Shaping an antibody Fv against a Clostridium DUF3006 protein

This site on the DUF3006 domain-containing protein from Clostridium mixes greasy isoleucine, leucine and tyrosine side chains with asparagines, a charged lysine and exposed backbone. A binder has to cover the nonpolar surface while offering partners to the polar groups it shields from water. All structures and binding changes described here are a computational model's predictions, not experimental observations.

Target: MQYNSNKFIIDRVEGNIAVCEDNKGNMININIKYIIGKIKEGSVIIKKNSLYYIDENLTKKRKKEIEELVKGLWVE

Starting Fv: VH: QVQLQQWGAGLLKPSETLSLTCAVYGGSYGDTFDSWIRQPPGKGLEWIGEINAVRLIFYNPSLKSRVTMSVDTSKNQFSLKVSSVTAADTAVYFCARTNFIEDDTEVWGKGTTVTVSS VL: QSVLTQPPSASGTPGQRVSISCSGSSSNIGAFDVWWYQQLPGTAPKLLIFDNNQRPSGVPDRFSGSKSGTSASLAISGLRSEDEADYYCAALEESTSETVFGTGTKVTVL

Structure prediction before any mutation:
């Protein structure tokens, strides 16, 4: 199991605030001015210095994992 | 090493539009924020706004209705316009670039004195 | 209107330690890192401290910053005549994304 304390997931965006989940499951507020990339719910961001970078590969991986989980729930 | 040069008209009449430009020399790599700050005579610093690394613009709420900022990436320049000026806009105006790398994190221009006369 | 409050002045003799406070709220200093600026007479501000306590290259280690709760402090140890300047703290305001500067402190070297 790999820890990544620099990894966050965007739960929702409220005005200038991205409400994000950290690696411990806590919700934190990150101002969108510090987020680099296209901000959308479900995006995975990686902190580097004082900025947060959207990781497209991890975002796609997470989206695919969620789709497979949902698919499994409906399979008879 | 990064240096900022700024220019624009220094004497305005009320209701005119202030227009200032800042050019960045010395080349910055990585993600940068570009900001404008002003300082009325004998008073403190007031943040006007900034453009982040993906060109989202954030303005001081009390000035937002009168302020426009823009970027010309081909010239490595960023600009400020303040419309409908009054005597309250008399100040020294500074541009600044914040670079998010290990060494230098922020460089300021030398300032442009702007006076709004009656 | 959000304001970071600093004492209007501070003074000391050469070699002394001077501290400058910066009081904010949970929505600015309590949520985000504090930056400090030195403005020598007649010049543009210069970044002195970033991220509460980090010094840019070229800033002497006699300048130090700290933060506790909703307050921050700049300390100048070994005070020198060239430290006579105005000092400003700054922090982000959470919901508006504005940078809020402190009211400023004039440091005088006696």
């Amino acid at each position: 199991m790999q820890y990544n304390s620099n990894k966050f997931i965007i739960d929702r965006v409220e005005g200038n605030i991205a409400v994000c989940e950290d690696n411990k499951g806590n919700m934190i507020n990150i101002n969108i001015k510090y987020i680099i990339g296209k901000i959308k719910e479900g995006s995975v961001i990686i902190k580097k210095n004082s900025l947060y970078y959207i990781d497209e590969n991890l975002t796609k991986k997470r989206k695919k994992e969620i789709e497979e989980l949902v698919k499994g729930l409906w399979v008879e | 090493q990064v240096q900022l040069q700024q220019w624009g008209a220094g004497l305005l009449k009320p209701s005119e539009t202030l227009s200032l430009t800042c050019a960045v020399y010395g080349g910055s790599y990585g993600d940068t924020f570009d900001s404008w700050i002003r300082q009325p005579p004998g008073k403190g610093l007031e943040w006007i706004g900034e453009i982040n690394a993906v060109r989202l613009i954030f303005y001081n709420p009390s000035l937002k209705s009168r302020v426009t900022m823009s970027v010309d990436t081909s010239k490595n320049q960023f600009s400020l316009k303040v419309s409908s000026v009054t005597a309250a806009d008399t100040a020294v105006y500074f541009c600044a670039r914040t670079n998010f790398i290990e060494d230098d994190t922020e460089v300021w221009g030398k300032g442009t004195t702007v006076t709004v006369s009656s | 209107q959000s304001v970071l409050t600093q004492p209007p002045s501070a003074s000391g003799t050469p070699g002394q330690r001077v501290s400058i406070s910066c009081s904010g709220s949970s929505s600015n200093i309590g949520a985000f890192d504090v930056w400090w600026y030195q403005q020598l007479p007649g010049t543009a501000p210069k970044l002195l401290i970033f991220d509460n306590n980090q010094r840019p290259s070229g800033v002497p280690d006699r300048f130090s910053g700290s933060k506790s709760g909703t307050s921050a402090s700049l300390a100048i140890s070994g005070l020198r005549s060239e430290d006579e300047a105005d000092y400003y703290c700054a922090a982000l305001e959470e919901s508006t994304s504005e940078t809020v500067f402190g009211t400023g402190t004039k440091v005088t070297v006696l």

Binder residues carry the label VH or VL, and unlabelled residues belong to the target. Numbering is sequential along each chain and follows no antibody scheme. Each step is compared with the parent sequence, the best design up to that point.

Q: What happens when VH E50Y and VH V54I are made together?

A: The predicted loss is large. In the parent sequence, VH Glu50 forms a salt bridge with Lys33 and VH Val54 rests against Ile36. The variant cannot be placed reliably on the target. Tyrosine cannot offset the lysine's charge, which is a plausible cause, but neither mutation is tested alone.

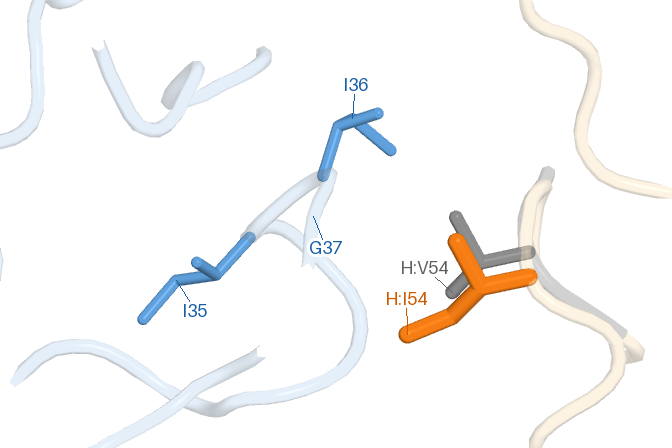
VH V54I is shown with the old side chain in gray, the new one in orange, and target Ile35, Ile36 and Gly37 in blue. Dashes in these pictures mark polar contacts in a single prediction; the text follows the consensus of the predictions, so the two can differ.

Q: How does VH V54N fare alongside VH I101S?

A: The modelled interface improves, and both mutations are carried forward. VH Asn54 keeps the Ile36 contact and adds hydrogen bonds to the backbone of Ile35 and Gly37, which valine's side chain cannot make. VH Ala53 also meets Ile36. VH position 101 has no stable contact before or after, so the new bonds are the visible explanation, though the serine may contribute.

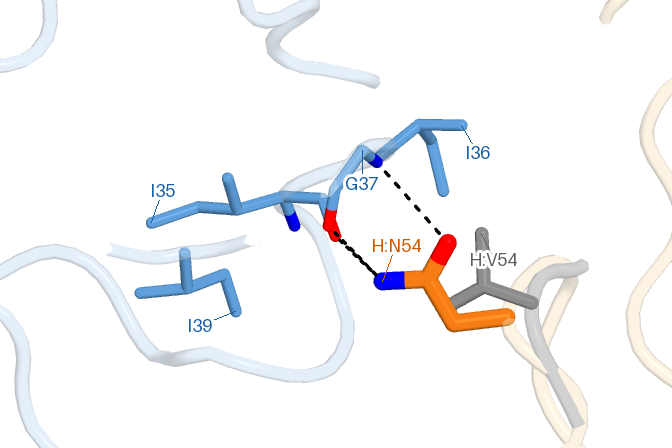
VH V54N appears with target Ile35, Ile36, Gly37 and Ile39.

Q: What does VH F58G do in CDR-H2?

A: It is predicted to diminish binding. The ring of VH Phe58 lies against Ile32 and Lys33, whereas glycine makes no lasting contact and the Fv sits differently. The ring probably helps orient the binder by covering these hydrocarbon surfaces.

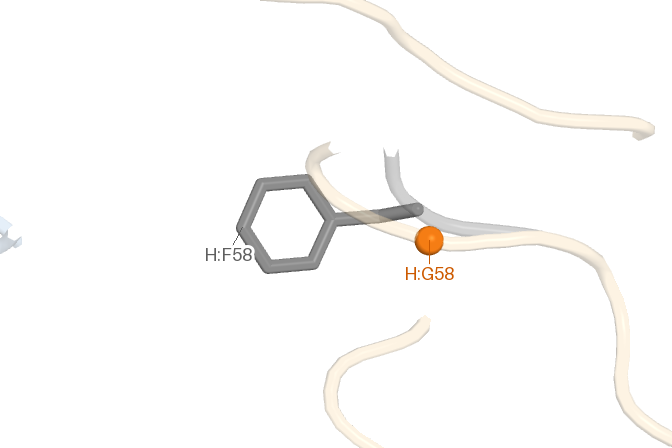
VH F58G is shown with the old binder laid onto the new pose and no target residue near enough to draw.

Q: What is the effect of VL F32T in CDR-L1?

A: It gives a predicted gain and joins the parent sequence. VL Phe32 leans on Asn31, while threonine has no settled contact. In CDR-L3, VL Ser95 and VL Thr96 gain backbone hydrogen bonds to Asn16, although VL Ser97 stops packing against it. Removing the bulky ring may let this neighbouring loop fit better.

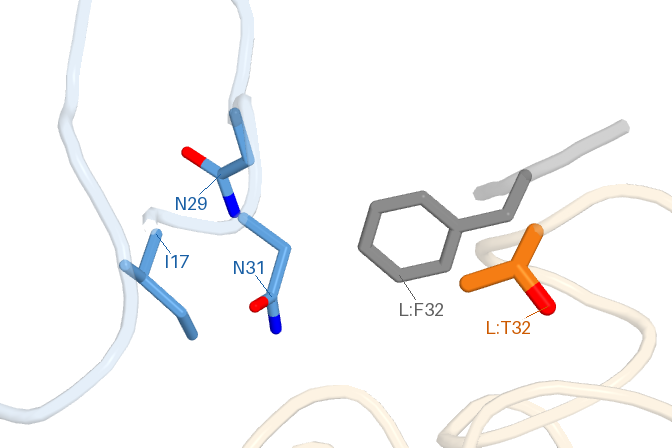
VL F32T is drawn with target Ile17, Asn29 and Asn31.

Q: How does the design respond to VL L92N in CDR-L3?

A: The modelled interface deteriorates sharply. VL Leu92 nestles against Asn31, Lys33 and Tyr34, and the similarly sized asparagine trades that packing for hydrogen bonds to Lys33 and Tyr34. This spot seems to need nonpolar cover, perhaps because the new bonds merely replace bonds to water.

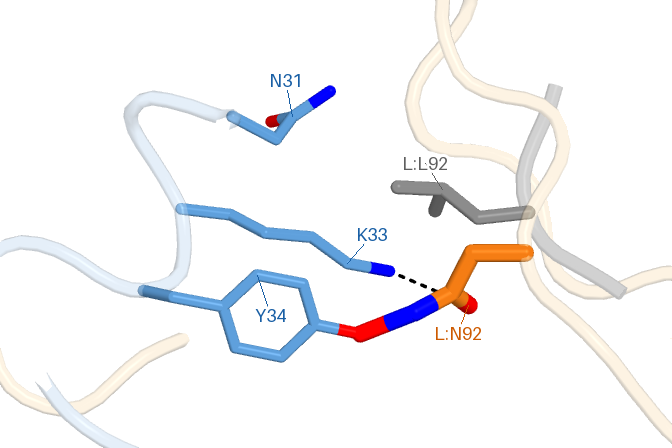
VL L92N is shown with target Asn31, Lys33 and Tyr34.

Q: What follows from VH N52P with VH D104N?

A: The pair brings a predicted loss. VH Asn52 hydrogen-bonds to the Lys33 backbone, while proline only lies against that residue. VH Asn54 exchanges its backbone partner Gly37 for Ile32, and VH Asp31 and VH Leu56 gain packing with Leu51 and Ile32, respectively. VH position 104 bonds to Ser50 either way. The disturbed CDR-H2 bonding is a likely cause, though the lost charge could matter too.

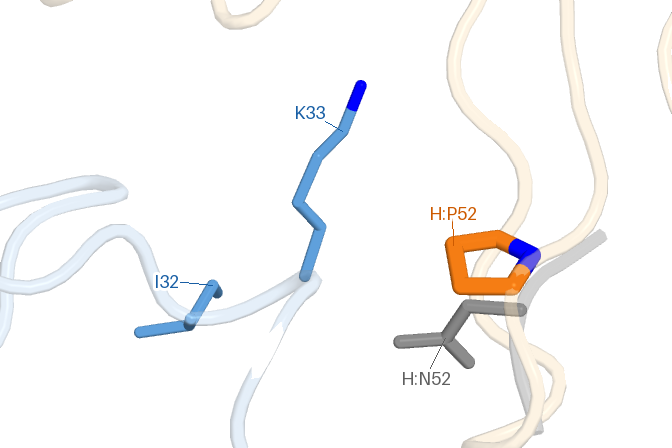
VH N52P appears with target Ile32 and Lys33.

Q: What about VH D31V together with VL E94L?

A: They are predicted to boost binding, and both are kept. VH Asp31 touches and hydrogen-bonds to Tyr53; valine gives up the bond but contacts Ile36, Leu51 and Tyr53, as VH Phe33 shifts from Leu51 to Ile36. VL Leu94 retains the glutamate's Ile17 contact and backbone bond to Asn31, and adds packing against Asn31. Both mutations replace a charge beside greasy target surface with hydrocarbon, so either or both may be responsible.

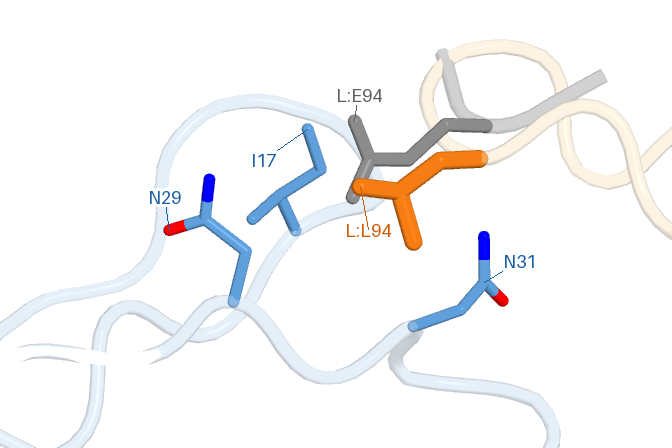
VL E94L is drawn with target Ile17, Asn29 and Asn31.

Q: How do VH V31I and VH F33I affect CDR-H1?

A: A large predicted loss results. VH Ile31 keeps Ile36 and Tyr53 but misses Leu51, and VH Ile33 loses the ring's hold on Lys33, Tyr34 and Ile36. VL Ser95 also loses its Asn16 bond, and a new salt bridge from VL Asp33 to Lys47 does not compensate. Branched isoleucine may be a poor substitute for a flat ring, though the two effects are not separated.

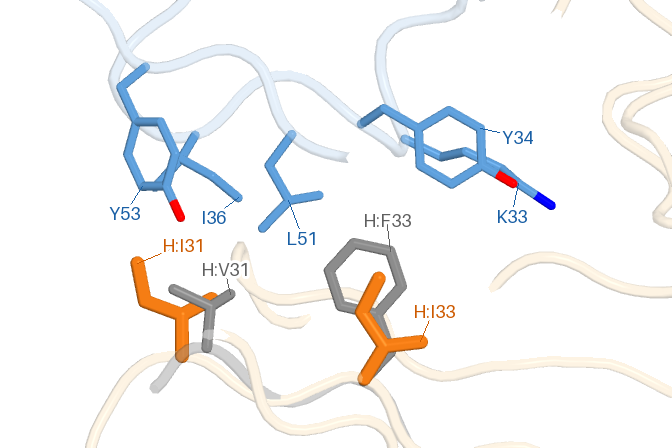
VH V31I and VH F33I are shown with target Lys33, Tyr34, Ile36, Leu51 and Tyr53.

Q: What does VL T32E do?

A: Predicted binding is essentially unchanged, and the parent sequence keeps threonine. Glutamate just grazes Tyr34, where threonine has no regular contact, and the VL Ser95 bond to Asn16 disappears. This position appears to tolerate either polar side chain.

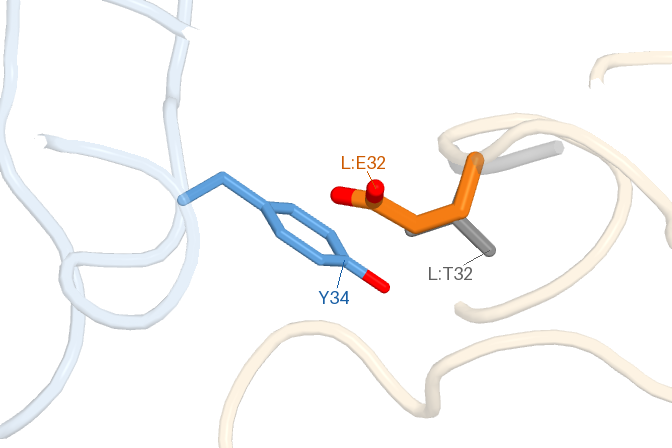
VL T32E appears with target Tyr34.

Q: What comes of VH F58E plus VL L94I?

A: The combination is predicted to diminish binding greatly. No dependable pose emerges, so new contacts cannot be read. Glutamate removes the ring covering Ile32 and Lys33, while isoleucine branches closer to the backbone than the leucine beside Ile17 and Asn31. Either could spoil the fit.

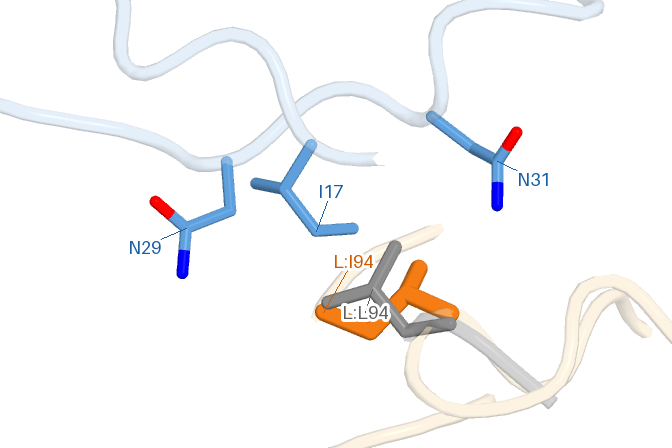
VL L94I is drawn with target Ile17, Asn29 and Asn31.

Q: How do VH L56N and VH N99D compare with the parent sequence?

A: The modelled interface holds about level, and neither mutation is adopted. VH Leu56 only brushes Ile32, asparagine makes no persistent contact there, and VH position 99 has none in either form. VH Phe33 picks up Leu51 while VL Leu92 loses Lys33. Both mutated positions seem peripheral.

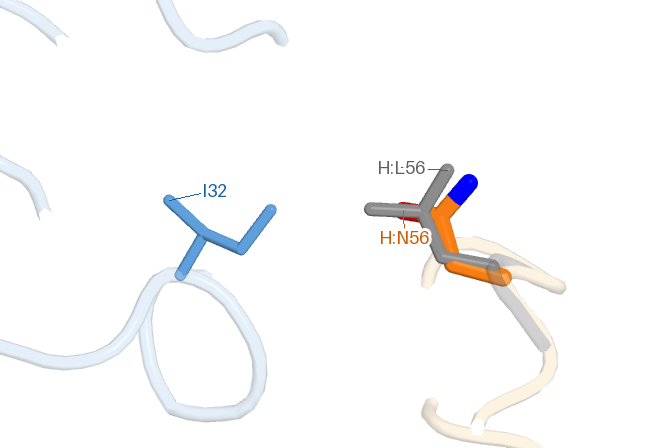
VH L56N is shown with target Ile32.

Q: What if VL L94I is paired with VL S97E?

A: The predicted loss is large, and the binding pose is uncertain. In the parent sequence, VL Ser97 hydrogen-bonds to Asn16 and Asn31 and makes a backbone bond to Lys33. A longer, charged side chain may not fit that network. However, both variants containing VL Ile94 fare badly, so altered packing beside Ile17 is also a candidate.

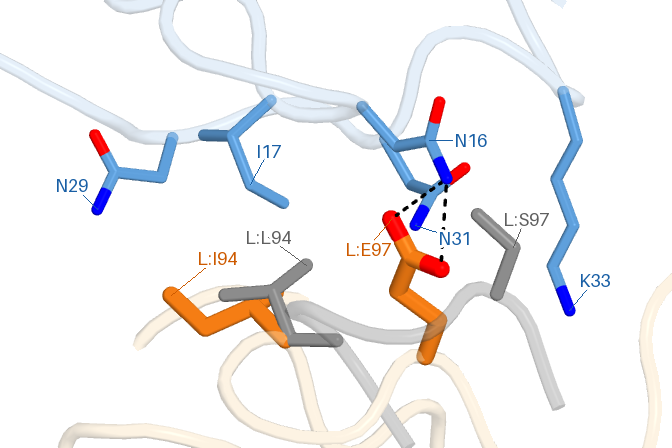
VL S97E and VL L94I appear with target Asn16, Ile17, Asn29, Asn31 and Lys33.

Q: What is the result of VH F33Y with VH F100R?

A: The modelled interface deteriorates markedly. VH Tyr33 bonds to the Lys33 backbone and contacts Tyr34 and Leu51, but leaves Ile36. VH Arg100 keeps only the Leu51 part of the ring's contact with Ser50 and Leu51. Hydrogen bonds from VH Asp104 and VL Asp51 to Ser50 vanish, as does that from VL Ser95 to Asn16. Added polarity at either packing position may be costly.

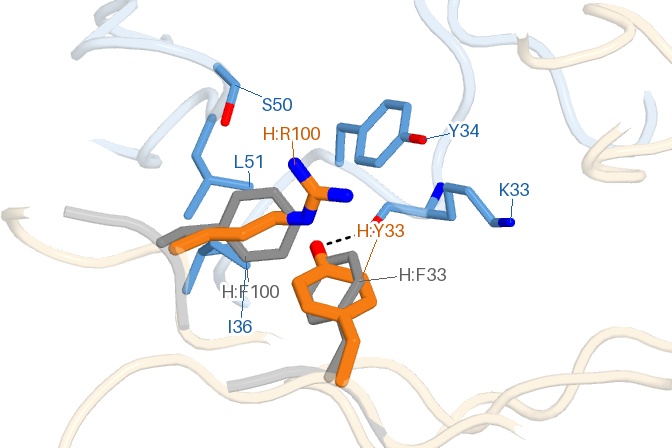
VH F33Y and VH F100R are drawn with target Lys33, Tyr34, Ile36, Ser50 and Leu51.

Q: And VH F33Y with VL L94T?

A: This pair is predicted to diminish binding strongly. VH Tyr33 retains all the phenylalanine's partners, adding Leu51 and a bond to the Lys33 backbone, so its contacts do not explain the loss. VL Thr94 scarcely reaches Ile17 and Asn31, and the backbone bonds at VL positions 94 and 95 are gone. A loosened CDR-L3 is plausible, but burying the tyrosine hydroxyl might also carry a cost.

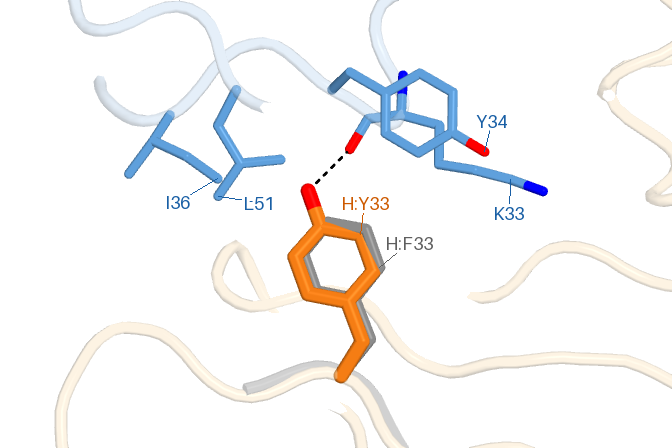
VH F33Y is shown with target Lys33, Tyr34, Ile36 and Leu51.

Q: How does VH F33T perform with VH L56F?

A: It brings a large predicted loss. VH Thr33 holds none of the ring's contacts with Lys33, Tyr34 and Ile36, VH Phe56 only skims Ile32 and Ile39, and VL Ser95 loses its Asn16 bond. A ring at the edge apparently cannot replace one at the centre, although the mutations are not tested separately.

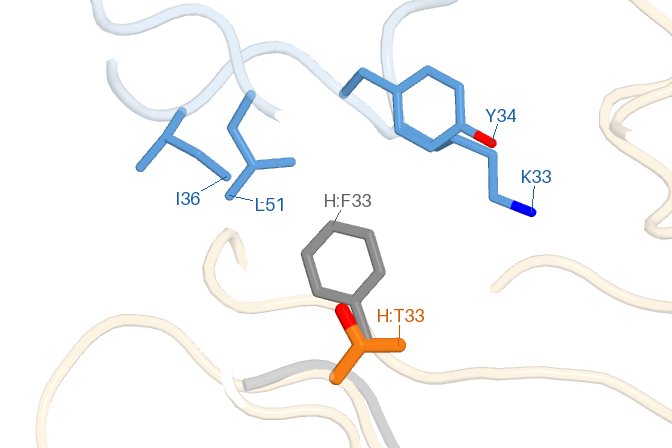
VH F33T appears with target Lys33, Tyr34, Ile36 and Leu51.

The best design overall comes from the seventh step and shows a large predicted gain over the start. It carries VH D31V, V54N and I101S with VL F32T and E94L.

Best Fv: VH: QVQLQQWGAGLLKPSETLSLTCAVYGGSYGVTFDSWIRQPPGKGLEWIGEINANRLIFYNPSLKSRVTMSVDTSKNQFSLKVSSVTAADTAVYFCARTNFSEDDTEVWGKGTTVTVSS VL: QSVLTQPPSASGTPGQRVSISCSGSSSNIGATDVWWYQQLPGTAPKLLIFDNNQRPSGVPDRFSGSKSGTSASLAISGLRSEDEADYYCAALELSTSETVFGTGTKVTVL

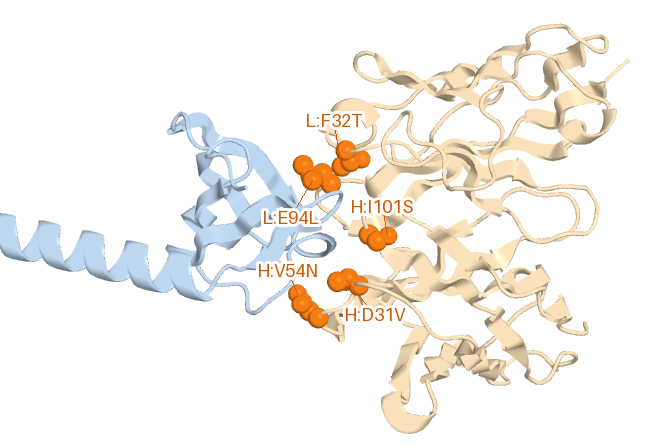
The whole final complex shows the target in pale blue, the binder in pale orange, and side chains that differ from the start as orange spheres.

The predictions favor surrounding Lys33 and its neighbours with nonpolar side chains: phenylalanine at VH 33 and VH 58, and leucine at VL 92. Around this core, the favored design places VH Val31 against Ile36, Leu51 and Tyr53, VH Phe100 against Ser50 and Leu51, and VL Leu94 against Ile17.

Polar residues are favored where they have specific partners. VH Glu50 meets the charge of Lys33, VH Asn52 and VH Asn54 bond to exposed target backbone, and VH Asp104 and VL Asp51 bond to Ser50. VL Ser95, Thr96 and Ser97 hold Asn16, apparently helped by threonine in place of a ring at VL 32.

The predictions argue against shrinking the central rings, making the packing positions polar even for an extra hydrogen bond, removing the salt bridge, or putting isoleucine or threonine at VL 94. Proline at VH 52 and glutamate at VL 97 are also suspect. The evidence is most direct for VH 58, VL 32 and VL 92, which are mutated alone, while the other preferences are inferred from paired mutations and modelled contacts.